Researcher: The target is the flagellar protein FliT from Piscirickettsiaceae: MTPAFLNCLHESQLLLDLAQKGDWDAFIERHSAWSHQVDNVIQSSSKDEPEGTSIRQLLNDVDEIRSLIRHRMTELESQVSSGRQQKQAVKQYLK

The starting binder is this nanobody: DVQLVESGGGLVQPGGSLRLSCAASESISSVRALAWYRQGPGEQRELVAVILRNGKEFYADSVKGRFTISRDNAKNMVYLLMSNLRPEDTAVYYCNRGTGGPWGQGTQVTVSS

Predicted structure:
């Protein structure tokens, strides 16, 4: 496994840790660089790298990270919707 | 955060073997990835092996087939068994869960005749 691939795989595990702990500030700080490195590693590995367990593990991590991001986005949208519903209920009561 | 303390380094002849140990201050059973890094003289720190929570092991090409990473969650220990050592394996070896630190003191491995 190349150093770049190994670093990508290790970083994806750290991102999963940060998301599960709810440390989204640290997650965001690291996600952009990791995402760029994933793209480079996947593009390179289709040429000369032995495939299988290593690439499968990285792709599984990518899918899990995407799932956690979607879940976080839904949570944030729910918080905004709740705030709007509360404002609307108060306005209706004052009528 | 988990504190990690490395030990087991020393002077060894080419072709020899060493086992490095990494003692954790807290349970590692839930830690997703644990890794060994090394830094040679005048070099940047490089990742050499990773072990995941599910037991999968991944190795840099430079050490594959010669080094074995393992974890013992019951003892809060991570190990690096190094065999068929070469002079280019001379480095300070570090155990860590992330690329950014904090880093321990490390343990020196010197491969020389």
């Amino acid at each position: 496994m190349t150093p770049a691939f190994l670093n990508c795989l290790h970083e994806s595990q750290l991102l999963l840790d940060l998301a599960q702990k709810g440390d989204w500030d640290a997650f965001i700080e690291r996600h952009s660089a990791w995402s760029h490195q994933v793209d480079n590693v996947i593009q390179s590995s289709s040429k000369d790298e032995p495939e299988g367990t290593s690439i499968r593990q990285l792709l599984n991590d990518v899918d899990e990270i995407r799932s956690l991001i979607r879940h976080r986005m839904t949570e944030l949208e729910s918080q905004v919707s709740s705030g709007r519903q509360q404002k609307q209920a108060v306005k209706q009561y004052l009528k | 955060d988990v504190q990690l303390v490395e030990s087991g380094g020393g002077l060894v002849q080419p072709g020899g073997s060493l086992r490095l140990s990494c003692a954790a201050s807290e349970s590692i059973s839930s830690v997703r990835a644990l890794a060994w890094y090394r830094q040679g003289p005048g070099e940047q720190r490089e990742l050499v092996a990773v072990i995941l929570r599910n037991g999968k092991e991944f190795y840099a090409d430079s050490v594959k087939g010669r080094f074995t990473i393992s974890r013992d969650n019951a003892k809060n220990m991570v190990y690096l068994l190094m065999s068929n050592l070469r002079p280019e394996d001379t480095a300070v070896y570090y155990c860590n869960r992330g690329t950014g630190g904090p880093w321990g003191q490390g343990t020196q491995v010197t491969v020389s005749s």

Where does it sit?

Modeller: Mainly along a target helix carrying Leu6, His10, Gln13 and Asp17, also reaching Met1, Arg30, Gln57 and Glu64. Numbering is sequential along each chain, with no antibody scheme. All structures and binding effects here are computed predictions, not measurements.

Researcher: One step puts phenylalanine in place of Lys56 and arginine in place of Phe58, in CDR2. Lys56 hydrogen-bonds to the target's Gln57, and Phe58 rests against its Met1, Leu9, Thr53, Ser54 and Gln57. Can this be regarded as beneficial?

Modeller: No, it is predicted to be severely detrimental, and no reliable pose emerges. Losing a hydrogen bond and putting charge on a partly greasy patch could both contribute.

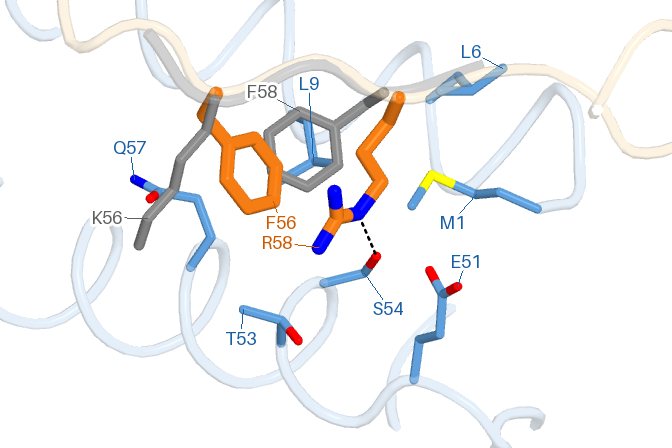
Phe56 and Arg58 near the target's Met1, Leu9 and Gln57, with old side chains gray, new ones orange and target residues blue. Only one of the repeated predictions is pictured each time, with dashes for its possible hydrogen bonds; the text counts only contacts that most of the models share.

Researcher: CDR1's Ala33 lies against the target's Gln13. What's glycine in its place likely to do to binding?

Modeller: Likely enhance it. Gly33 only grazes the target, but the binder's Arg32 gains a backbone hydrogen bond to Asp17, while its Ala35 meets His10 and its Thr99 meets Glu11. Removing the methyl probably lets the loop settle closer. This becomes the best design so far.

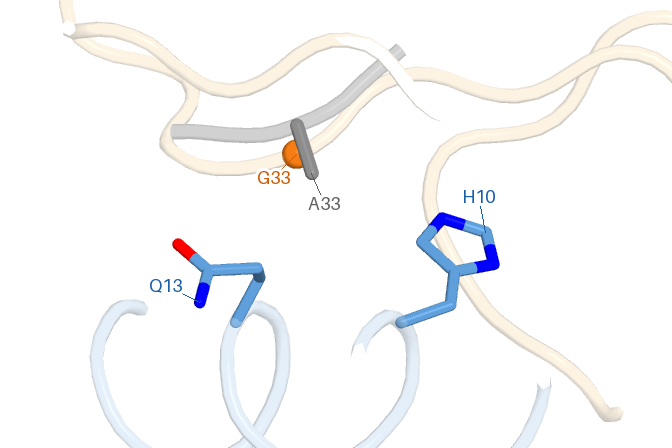
Glycine in place of Ala33, beside the target's His10 and Gln13.

Researcher: Arg32 lies along the target's Gln13, Leu16 and Asp17 and forms a salt bridge with Glu64. Tyr59 brushes its Met1 and Leu6. Do proline in place of Arg32 and histidine in place of Tyr59 reduce affinity?

Modeller: Yes, predicted affinity falls. His59 stays peripheral, while Pro32 loses Leu16, the salt bridge and the backbone bond to Asp17. Proline, lacking both charge and an amide hydrogen, is the likelier cause.

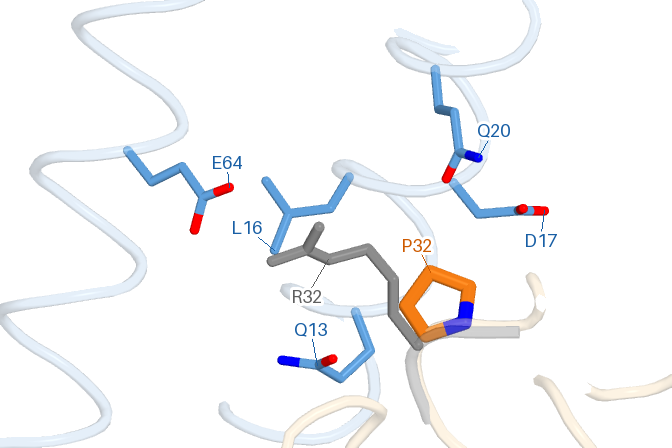
Proline in place of Arg32, with the target's Leu16, Asp17 and Glu64.

Researcher: Take aspartate in place of Gly33, which skims the target's His10, Gln13 and Asp17, plus isoleucine in place of Leu52, which contacts its Gln13 and Gln57. Does that reduce binding?

Modeller: Yes, sharply, in the prediction. Ile52 keeps the same partners and Asp33 hydrogen-bonds to His10, but the binder's Ala35 and Tyr37 stop packing against that histidine, and Arg32 loses its backbone bond. Crowding at 33 may cost more than the new bond returns.

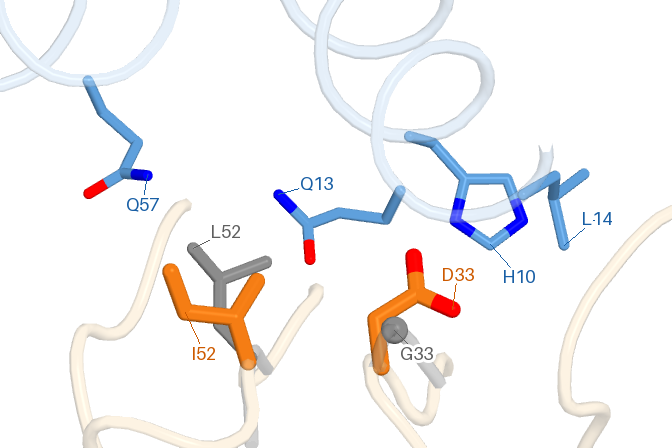
Asp33 and Ile52 with the target's His10, Gln13 and Gln57.

Researcher: CDR3's Gly100 hardly reaches the target's Arg30. Up, down or flat: how does glutamine in its place affect binding?

Modeller: Flat, as modelled. Gln100 also just grazes Arg30, apparently adding little. Gly100 stays.

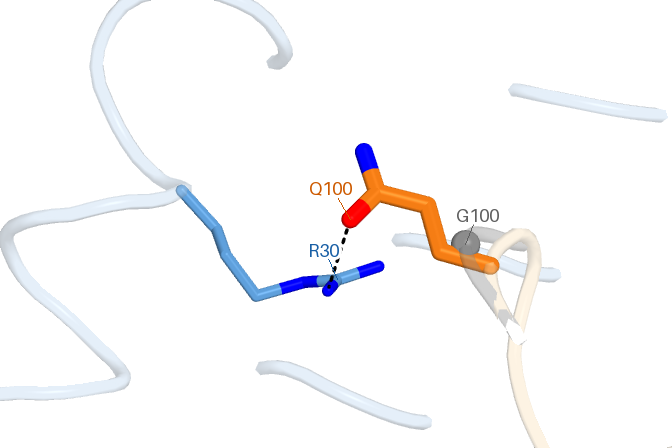
Glutamine in place of Gly100, near the target's Arg30.

Researcher: Val50 sits against the target's Leu6 and His10, and Gly98 lightly touches its His10 and Leu14. Is isoleucine in place of Val50, with leucine in place of Gly98, beneficial?

Modeller: No, it is predicted to be detrimental. Leu98 gains contact with His10 and Gln13, but Ile50 loses His10, and the binder's Arg32 lets go of Asp17 and Glu64. The added bulk seems to shift the nanobody.

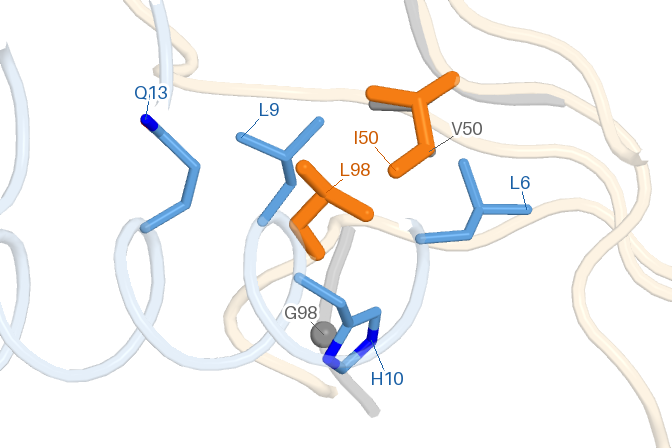
Ile50 and Leu98 near the target's Leu6, His10 and Gln13, with the old binder laid onto the new pose.

Researcher: What are serine in place of Arg32 and threonine in place of Lys56 likely to do? The old residues bond to the target's Glu64 and Gln57, respectively.

Modeller: Likely diminish binding. Ser32 hydrogen-bonds to Asp17 but loses Leu16 and Glu64, and Thr56 has no lasting contact. Both may simply be too short. Gly33 remains the only mutation kept.

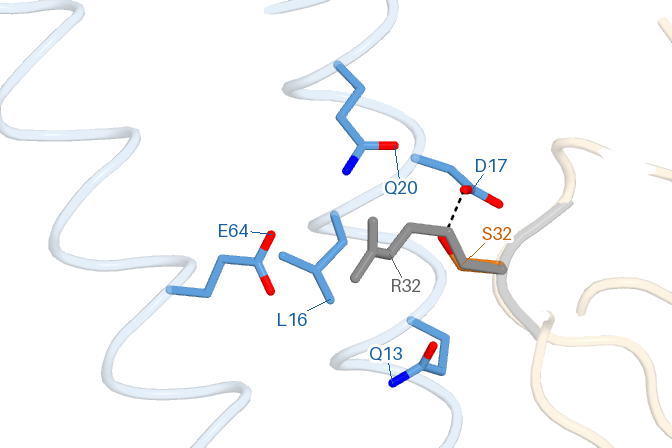
Serine in place of Arg32, with the target's Leu16, Asp17 and Glu64.

Researcher: Does phenylalanine in place of Gly33, with its light touch on the target's His10 and Gln13, reduce affinity?

Modeller: Yes, predicted affinity drops steeply. The ring packs against both, and hydrogen bonds appear elsewhere, but the binder's Arg32 loses its bonds to Asp17 and Glu64, and Ala35 leaves His10. The ring probably props the loop away.

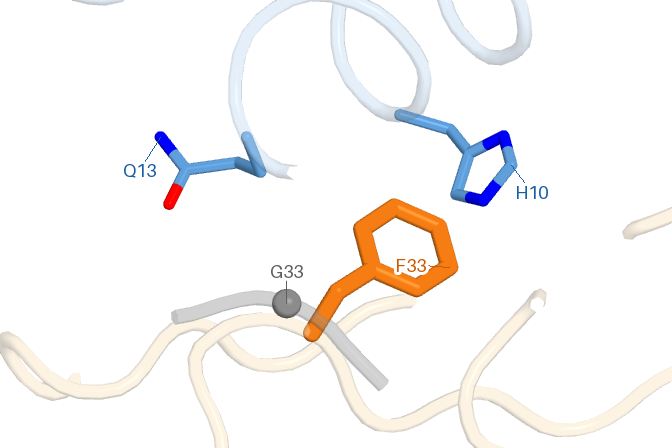
Phenylalanine in place of Gly33, beside the target's His10 and Gln13.

Researcher: Phe58 covers the target's Met1, Leu9, Ser54 and Gln57, while CDR3's Asn96 scarcely meets its His10. Do tryptophan in place of Phe58 and arginine in place of Asn96 reduce binding?

Modeller: Yes, predicted binding falls heavily, with no dependable pose to inspect. Either larger side chain might fail to fit.

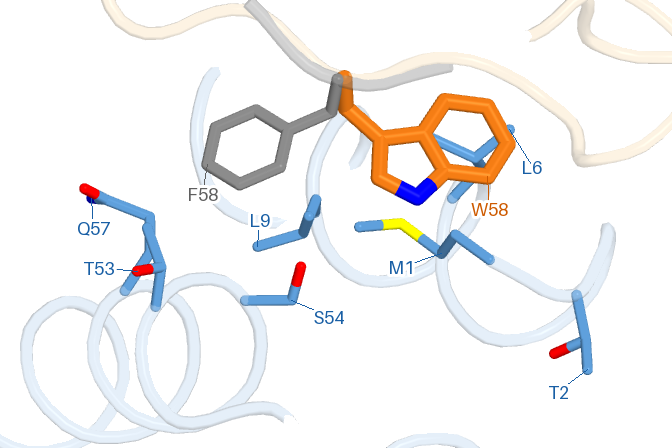
Tryptophan in place of Phe58, laid onto the earlier design's pose near the target's Met1, Leu9 and Gln57.

Researcher: Consider valine in place of Tyr59, which brushes the target's Met1 and Leu6, and tyrosine in place of Thr99, which hydrogen-bonds to its Glu11 and Arg30. Up, down or flat?

Modeller: Flat, by prediction, so neither is kept. Val59 remains marginal, and Tyr99 only skims Glu11, Leu14 and Arg30. The contacts don't explain why losing those bonds costs so little.

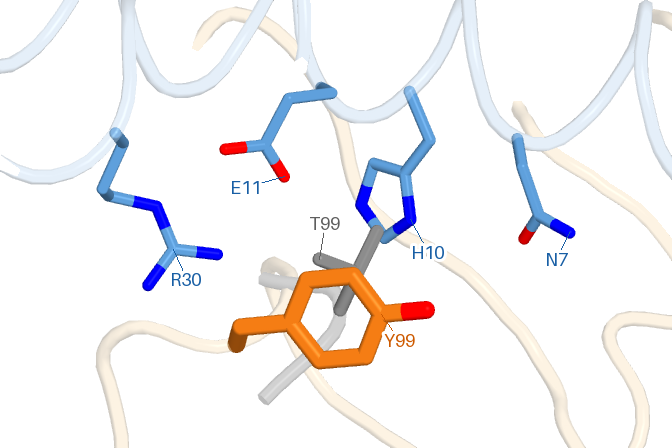
Tyrosine in place of Thr99, with the target's Glu11 and Arg30.

Researcher: Is lysine in place of Arg32, partner of the target's Glu64, beneficial when paired with aspartate in place of the peripheral Tyr59?

Modeller: No, the pair is predicted to be detrimental. Asp59 makes the same faint contacts. Lys32 keeps the packing and hydrogen-bonds to Gln20, yet misses Glu64. Positive charge may be insufficient without arginine's reach, though Asp59 could contribute.

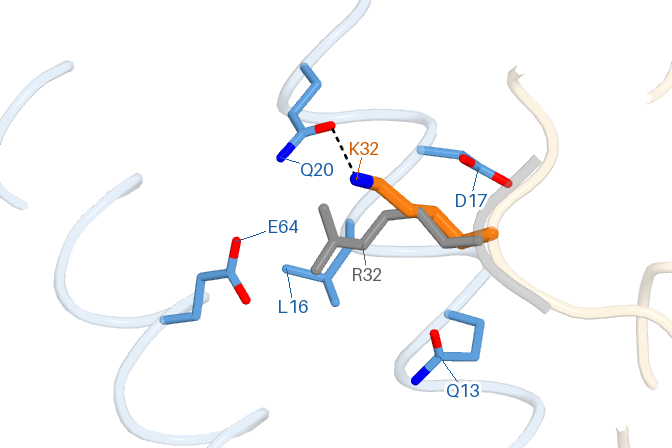
Lysine in place of Arg32, with the target's Gln20 and Glu64.

Researcher: What's isoleucine in place of Gly33, facing the target's His10 and Gln13, likely to do?

Modeller: Likely diminish binding greatly, and no convincing pose is found. A branched side chain presumably lacks room so near the helix.

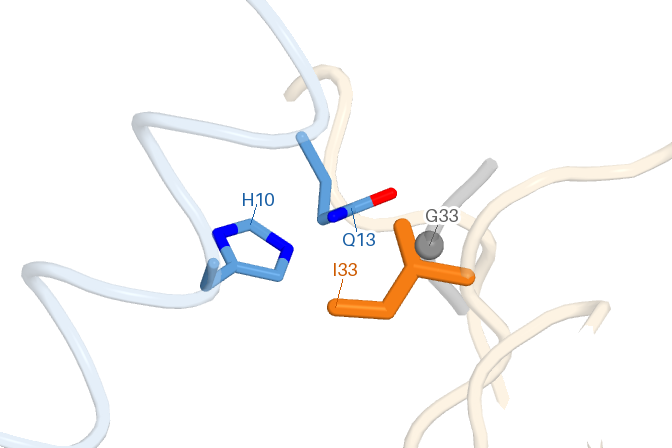
Isoleucine in place of Gly33, with the target's His10 and Gln13.

Researcher: The binder's Ser30, in CDR1, just brushes the target's Asp17. Does aspartate in its place reduce affinity?

Modeller: No, predicted affinity stays about as is. Asp30 is similarly remote, probably too far out for like charges to matter. Ser30 stays.

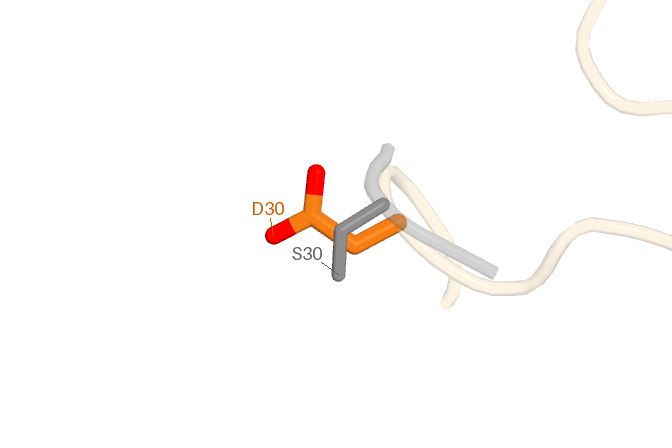
Aspartate in place of Ser30, with no target residue close enough to be drawn.

Researcher: Val31 grazes the target's Asp17, and Gly98 its His10 and Leu14. Do isoleucine in place of Val31 and aspartate in place of Gly98 reduce binding?

Modeller: No, they increase predicted binding, and both join Gly33 in the best design so far. Ile31 remains marginal, whereas Asp98 packs against Leu14 and forms a salt bridge with the target's Arg30. That charge pairing is the plausible source, though it isn't isolated.

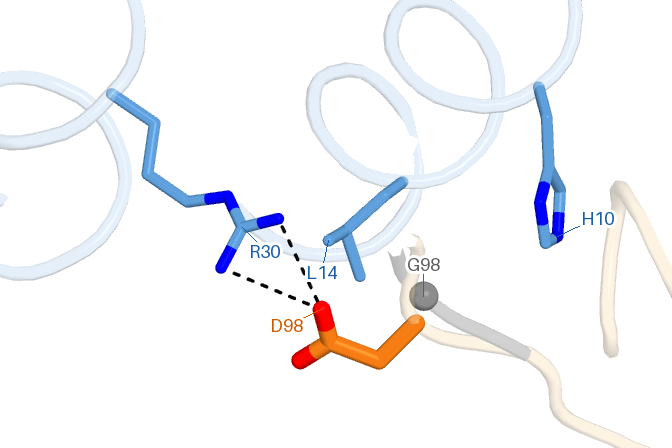
Aspartate in place of Gly98, with the target's His10, Leu14 and Arg30.

Researcher: Now aspartate in place of the binder's Asn54, which skims the target's Gln57, and glutamine in place of Gly100, at the fringe of its Arg30. Up, down or flat?

Modeller: Up, in the prediction, and both are carried forward. Asp54 has no steady contact, but Gln100 now packs against Arg30. Glutamine alone made no difference earlier, so perhaps Asp98 positions Arg30 for it, or Asp54 helps indirectly.

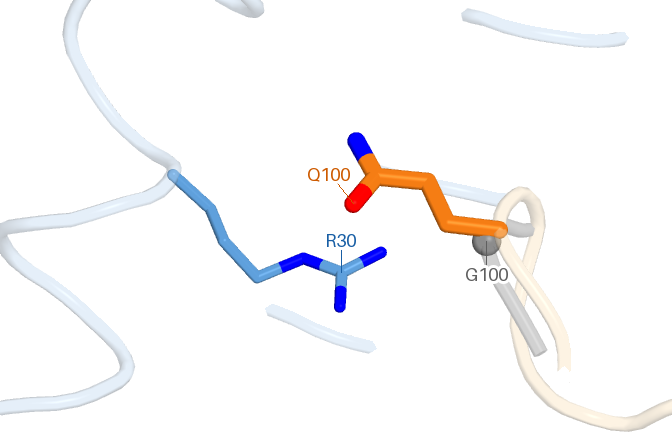
Glutamine in place of Gly100, alongside the target's Arg30.

Researcher: Ile31 barely reaches the target's Asp17, and Gly33's backbone now hydrogen-bonds to its His10. Is phenylalanine in place of Ile31, with isoleucine in place of Gly33, beneficial?

Modeller: No, it is predicted to be detrimental. Phe31 stays at the edge. Ile33 presses against His10 and Gln13 without the backbone bond, and the binder's Ala35 loses His10. This again suggests crowding at 33.

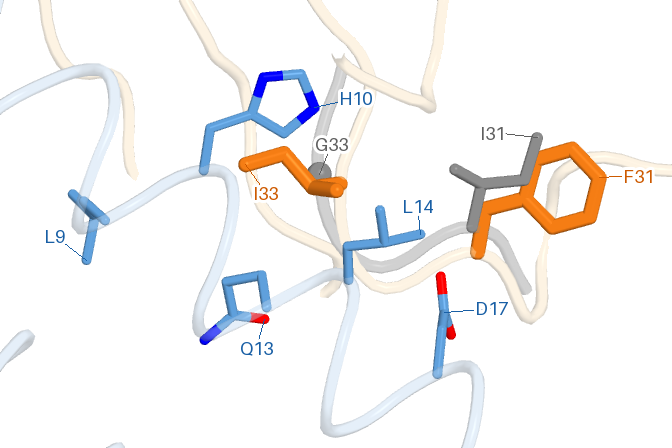
Phe31 and Ile33 with the target's His10, Gln13 and Asp17.

Researcher: What's glycine in place of Phe58 likely to do? The ring spans the target's Met1, Leu9, Thr53, Ser54 and Gln57.

Modeller: Likely diminish binding. Gly58 only brushes Met1 and Leu6, presumably leaving that patch uncovered. Phe58 stays.

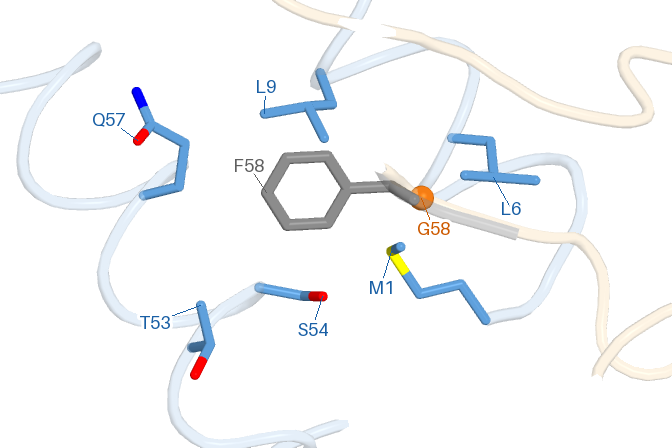
Glycine in place of Phe58, with the target's Met1, Leu9 and Gln57.

Researcher: Which design is best overall?

Modeller: The one with Ile31, Gly33, Asp54, Asp98 and Gln100, predicted to bind far better than the start: DVQLVESGGGLVQPGGSLRLSCAASESISSIRGLAWYRQGPGEQRELVAVILRDGKEFYADSVKGRFTISRDNAKNMVYLLMSNLRPEDTAVYYCNRDTQGPWGQGTQVTVSS

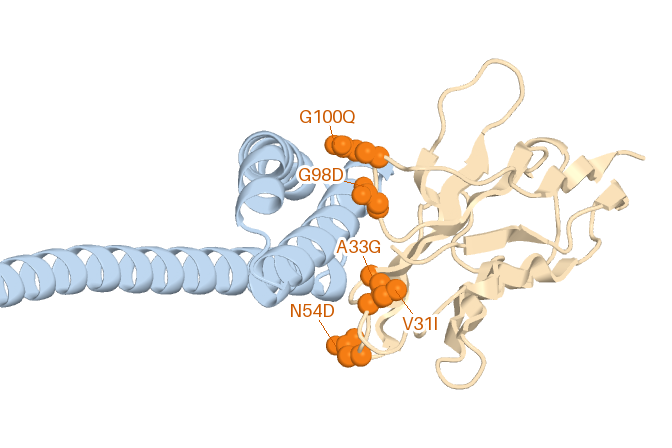
The final complex, with the target pale blue, the binder pale orange and side chains that differ from the start as orange spheres.

Researcher: What does this target want from a binder?

Modeller: The predictions favor a close fit around the target's His10, with glycine at binder position 33 and Ala35, Tyr37 and Val50 against the histidine. They favor arginine at 32 to reach the target's Glu64, and phenylalanine at 58 over its Met1 and Leu9. Binder residues Leu52 and Lys56 meet Gln57, Asp61 holds Met1, and Arg97 pairs with Asp17. Near the target's Arg30, aspartate at 98 and glutamine at 100 are favored, although each arrived with another mutation.

Binder positions 30 and 99, and probably 59, look tolerant. The predictions argue against any side chain at 33, against removing the ring at 58 and, less certainly, against shortening Arg32, putting arginine or tryptophan at 58, or adding hydrophobic bulk at 50 and 98 together. New contacts seem to help little when they displace existing ones.